Scientist: An arginine on one strand of our target, an MSP domain-containing protein from Paramecium, marks a site it shares with a second arginine and three consecutive lysines.

The target is: MIATEQFDCLPIEEVSTMLGSIQMKEYPIFDVQKGVLTKKKVKYHNYDDEEIEIRFECEQSQYCTVNDKVVKIPPKGLDFLRIRILVPSNCQEHQISLTVDAHDKQTGLIKQKIIFKLNVVNP

The starting antibody Fv is: VH: QVQLVQSGAEVKKPGSSVKVSCKASGYIFENPVVSWVRQAPGQGLEYLGIILFYNGITNYNEKFKGRVTITADKSTSTAYMELSSLRSEDTAVYYCARDGDDDDDYDDLFDVWGQGTMVTVSS VL: DVVMTQSPLSLPVTLGQPASISCRSSQSLLNSDVDEVLYWFQQRPGQSPRRLIYKASNRDSGVPDRFSGSGSGTDFTLKISRVEAEDVGVYYCMQTLSAPYTFGQGTKLEIK

Numbering is sequential along each chain, with HC for heavy and LC for light.

Colleague: All structures and binding effects here are a prediction model's plausible estimates, not measurements.

Scientist: HC Val33 grazes target Leu37 and Arg84, HC Asn55 hydrogen-bonds to the backbone of target Ser61 and Cys64, and HC Asp103 salt-bridges target Arg82. Can I order HC V33S, N55F and D103S together without losing binding?

Colleague: No, predicted binding drops. No reliable pose emerges, but the replacements cannot keep those hydrogen bonds or that bridge, which may explain it.

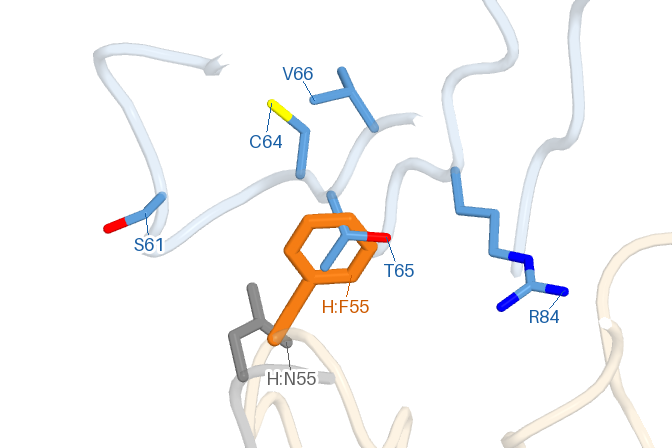
HC N55F is overlaid on the earlier pose, old side chain gray and new orange, with target residues including Ser61 and Cys64 blue. In every panel, a dashed line is a polar contact in that particular model; the description keeps to bonds found in a majority of the models.

Scientist: HC Glu30 salt-bridges target Lys69 near Asp68, LC Asp33 pairs with target Lys40, and LC Ala99 rests against target Gly35. How would you classify HC E30T with LC D33Q and A99Y?

Colleague: Detrimental to predicted affinity, with an uncertain pose. Losing two bridging charges could hurt, as could crowding from tyrosine.

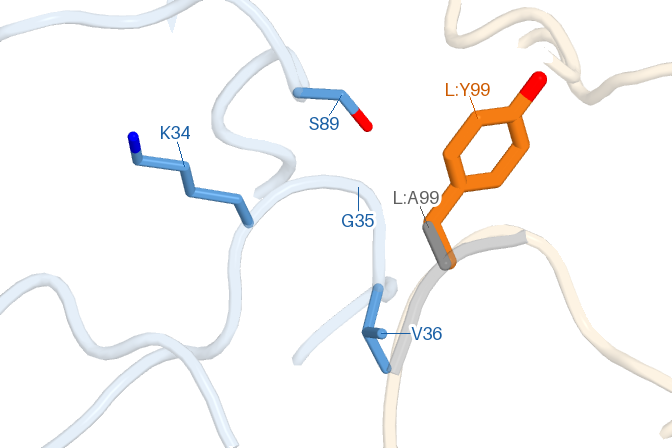
LC A99Y is overlaid on the earlier pose near target Gly35 and Val36.

Scientist: HC Asn59 touches target Gly35 and Leu86 and hydrogen-bonds to Ser89's side chain and backbone. Is HC N59T better, worse or equivalent?

Colleague: A worse binder, as modelled. Its contacts are unresolved, but threonine may be too short for those bonds.

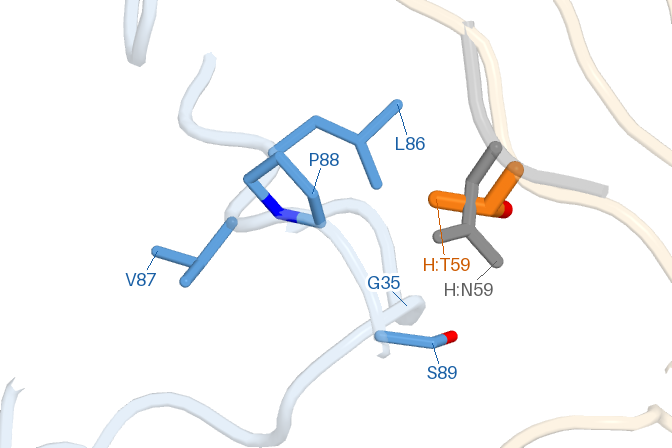
HC N59T appears with target Gly35, Leu86 and Ser89.

Scientist: HC Gly100 brushes target Lys39 and Arg84. Does HC G100A reduce affinity?

Colleague: No, predicted affinity stays about level. The pose shifts, leaving alanine grazing target Gln6. Gains, including an HC Asp99 bridge to target Arg84, may offset losses, including HC Asn59's bond to the target backbone. The start remains the baseline.

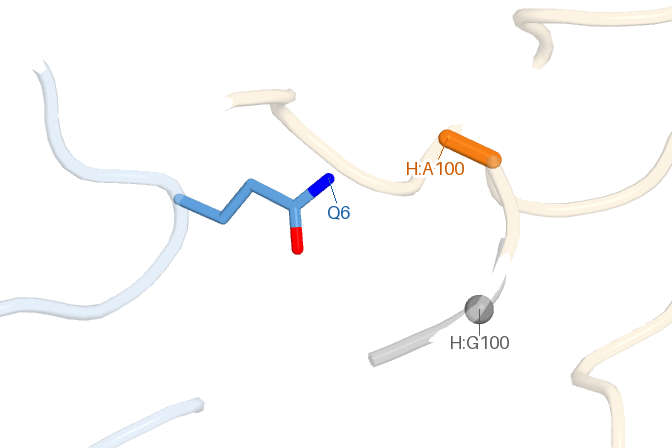
HC G100A appears near target Gln6, with the old binder overlaid on the new pose.

Scientist: HC Val33 skims target Leu37 and Arg84, HC Asp101 salt-bridges that arginine, and LC Ser98 meets target Pro123. What happens with HC V33L and D101Y plus LC S98G?

Colleague: Computed affinity falls, and no dependable pose remains. The lost charge is one suspect among three mutations.

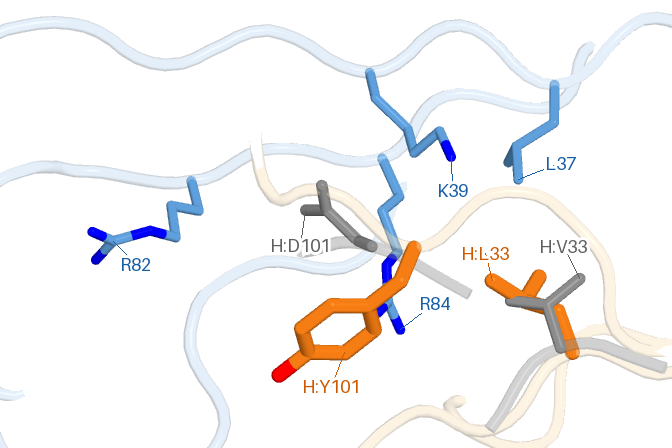
HC D101Y and V33L are overlaid on the earlier pose near target Leu37 and Arg84.

Scientist: Would HC D101W alone, replacing that partner of target Arg84, compromise the hold?

Colleague: Yes, a weaker hold is predicted. Tryptophan's placement is unclear, but this single mutation suggests that a small acid suits the arginine better than a bulky, neutral ring.

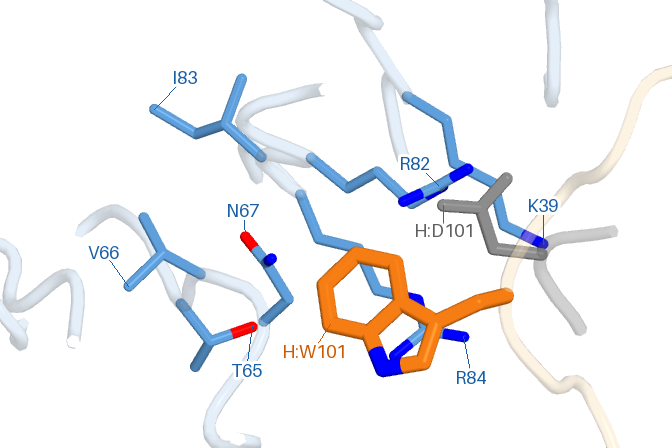
HC D101W appears with target Lys39, Arg82 and Arg84.

Scientist: HC Ile50 lightly touches target Leu37 and Leu86, and LC Tyr101 lies against target Val36. Can I safely order HC I50L with LC Y101F?

Colleague: No, binding is expected to drop. Without a trustworthy pose, contacts cannot say whether the altered branching or the missing hydroxyl matters.

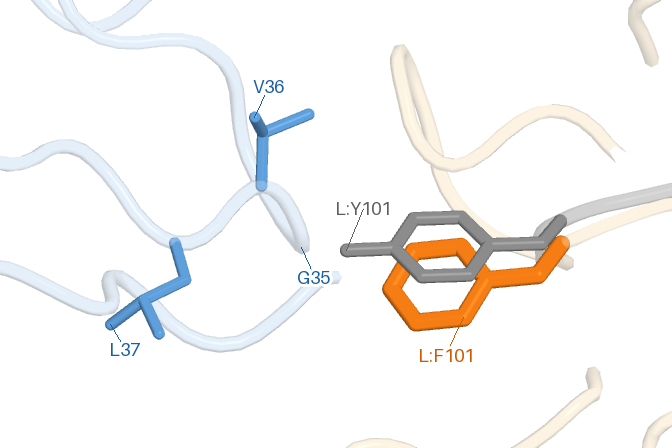
LC Y101F appears with target Gly35, Val36 and Leu37.

Scientist: HC Phe29 has no stable target contact, while HC Glu30 bridges target Lys69 close to Asp68. Is HC F29S with E30T enhancing, neutral or detrimental?

Colleague: Strongly enhancing in the prediction, so this becomes the baseline. HC Ser29 grazes target Asp68, HC Thr30 makes no lasting contact, and HC Asp103 loses its bridge to target Arg82. Less repulsion from target Asp68, or a reshaped loop, may help. Neither mutation earns sole credit, and E30T also appears in an earlier, poorer design.

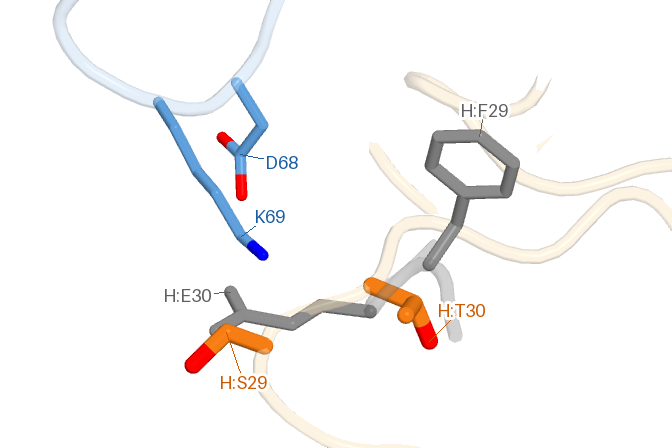
HC E30T and F29S appear with target Asp68 and Lys69.

Scientist: HC Tyr54 now leans on target Thr65. How do you evaluate HC Y54G?

Colleague: A better predicted binder, and the new baseline. Glycine hardly reaches target Thr65, but HC Asn55 now packs there. Removing the ring may let the loop settle closer.

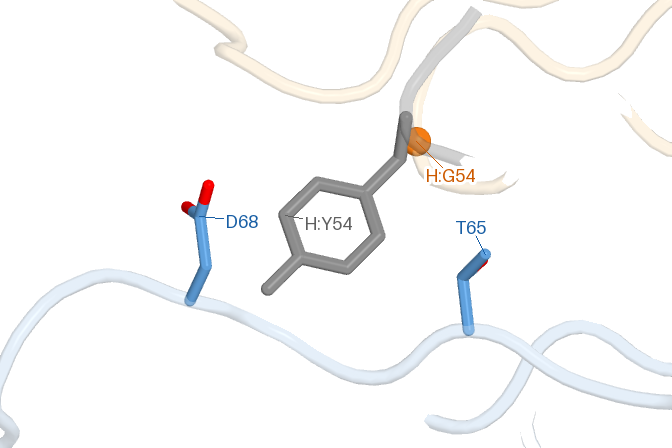
HC Y54G appears with target Thr65 and Asp68.

Scientist: HC Ile28's backbone hydrogen-bonds to target Lys69, while HC Asn31 bonds to target Val66's backbone and touches Asp68. Does HC I28T with N31D reduce affinity?

Colleague: Yes, modelled affinity declines. Threonine keeps the backbone bond. HC Asp31 trades the Val66 bond for a backbone bond to target Arg84, and its charge sits beside target Asp68. That repulsion may contribute, as may lost contacts between the third HC loop and target Glu5 and Gln6.

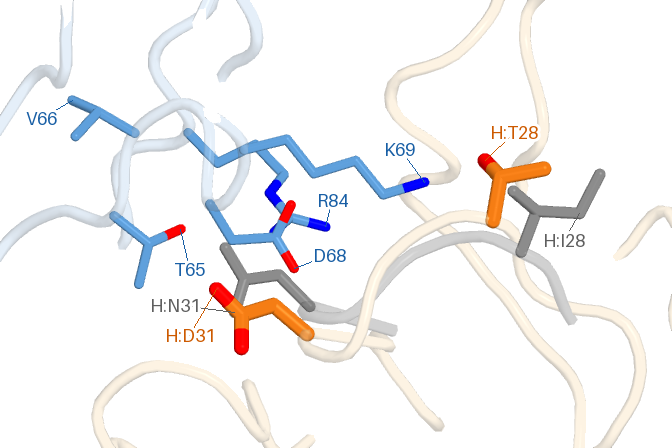
HC N31D and I28T appear with target Val66, Asp68, Lys69 and Arg84.

Scientist: HC Asn31 still contacts target Val66 and Asp68, HC Ile57 lies against target Gln62, Tyr63 and Leu86, and HC Asp108 brushes target Gln6. What happens with HC N31D, I57G and D108S?

Colleague: Predicted affinity rises, and all three join the baseline. HC Asp31's backbone bonds to target Asp68 despite their like charges, and HC Gly57 just reaches target Leu86. HC Ser108 and the HC Gly100 backbone hydrogen-bond to target Lys39, while HC Asp101 gains contact with target Arg82 and a bridge to Arg84. Fuller engagement of this basic patch may outweigh hydrogen bonds lost elsewhere, though no mutation is isolated.

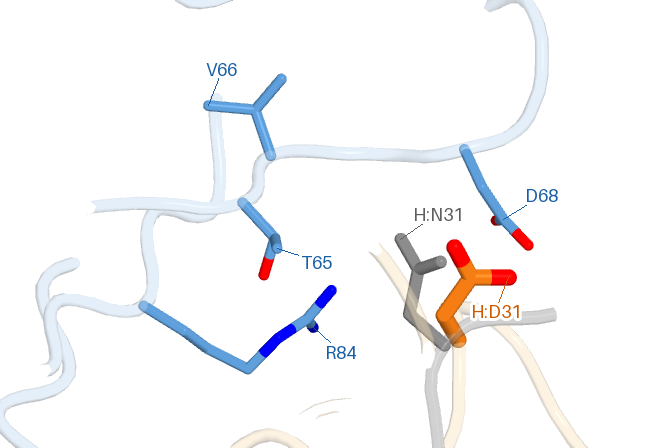
HC N31D appears with target Val66, Asp68 and Arg84.

Scientist: HC Ile28 now grazes target Lys69, LC Ser98 meets target Pro123, and LC Ala99 meets target Gly35. Would HC I28T with LC S98T and A99L compromise the hold?

Colleague: Yes, the predicted hold is far weaker, with no convincing pose. Both designs enlarging LC Ala99 fare worse, hinting at limited room, but both carry other mutations.

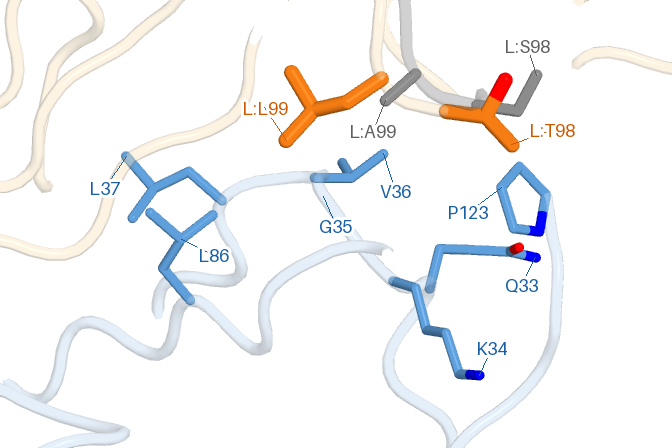
LC A99L and S98T are overlaid on the earlier pose near target Gly35 and Pro123.

Scientist: HC Asp104 salt-bridges target Lys41. Can I order HC D104V without worry?

Colleague: No, predicted binding drops. Valine only skims the lysine, HC Gly100 loses its bond to target Lys39, and HC Asp101 loses its contacts with target Arg82 and Arg84. The bridge may help position the whole loop.

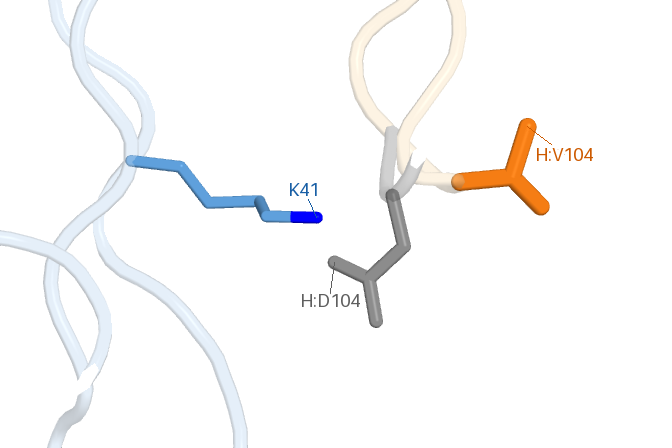
HC D104V appears near target Lys41, with the old binder overlaid on the new pose.

Scientist: HC Asp31 contacts target Asp68, HC Asp102 bridges target Lys39 and bonds through its backbone to Arg82, and LC Ser98 touches target Pro123. How would you classify HC D31Y and D102Y with LC S98F?

Colleague: Detrimental to computed affinity. HC Tyr31 keeps its backbone bond to target Asp68, and LC Phe98 touches target Gln33 and Pro123. The pose shifts, with HC Tyr102 lying along target Thr65 through Asp68 and against Arg84. The added packing apparently cannot replace the lost interactions with target Lys39.

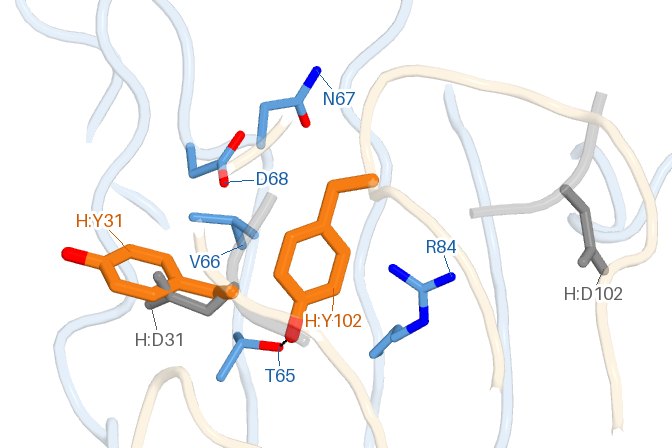
HC D102Y and D31Y appear near target Thr65, Asp68 and Arg84, with the old binder overlaid on the new pose.

Scientist: Which design ranks highest overall?

Colleague: The one carrying HC F29S, E30T, N31D, Y54G, I57G and D108S. It has a confidently modelled interface and is predicted to bind far better than the start.

Its sequence is: VH: QVQLVQSGAEVKKPGSSVKVSCKASGYISTDPVVSWVRQAPGQGLEYLGIILFGNGGTNYNEKFKGRVTITADKSTSTAYMELSSLRSEDTAVYYCARDGDDDDDYDSLFDVWGQGTMVTVSS VL: DVVMTQSPLSLPVTLGQPASISCRSSQSLLNSDVDEVLYWFQQRPGQSPRRLIYKASNRDSGVPDRFSGSGSGTDFTLKISRVEAEDVGVYYCMQTLSAPYTFGQGTKLEIK

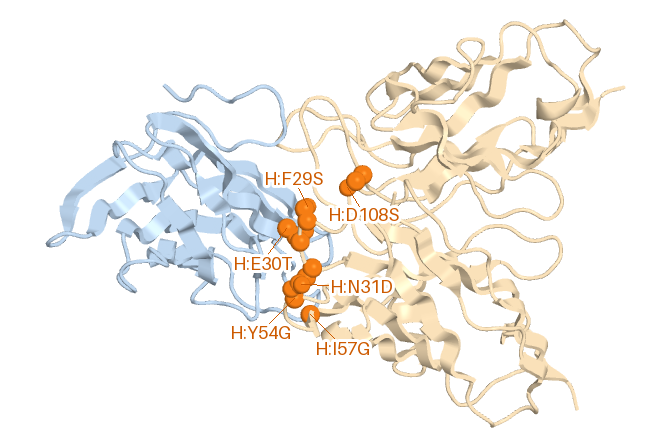
The whole final complex shows the target pale blue and the binder pale orange, with side chains differing from the start as orange spheres.

Scientist: What does this target want from a binder?

Colleague: The predictions favor aspartates at HC 99 and 101 through 104, facing target Lys39, Lys41, Arg82 and Arg84, with LC Asp33 meeting target Lys40. Hydrophobic HC Val33, Ile50 and Leu52 cover target Leu37 and Leu86, and LC Tyr101 rests on target Val36. HC Asn55 and Asn59 supply hydrogen bonds to target Ser61 and Ser89.

They also favor glycine at HC 54 and, judged only in combinations, small neutral residues at HC 29, 30, 57 and 108. They argue against shortening HC Asn59, swapping the bridging aspartates for aromatic or hydrophobic residues and, more tentatively, adding bulk at LC Ala99.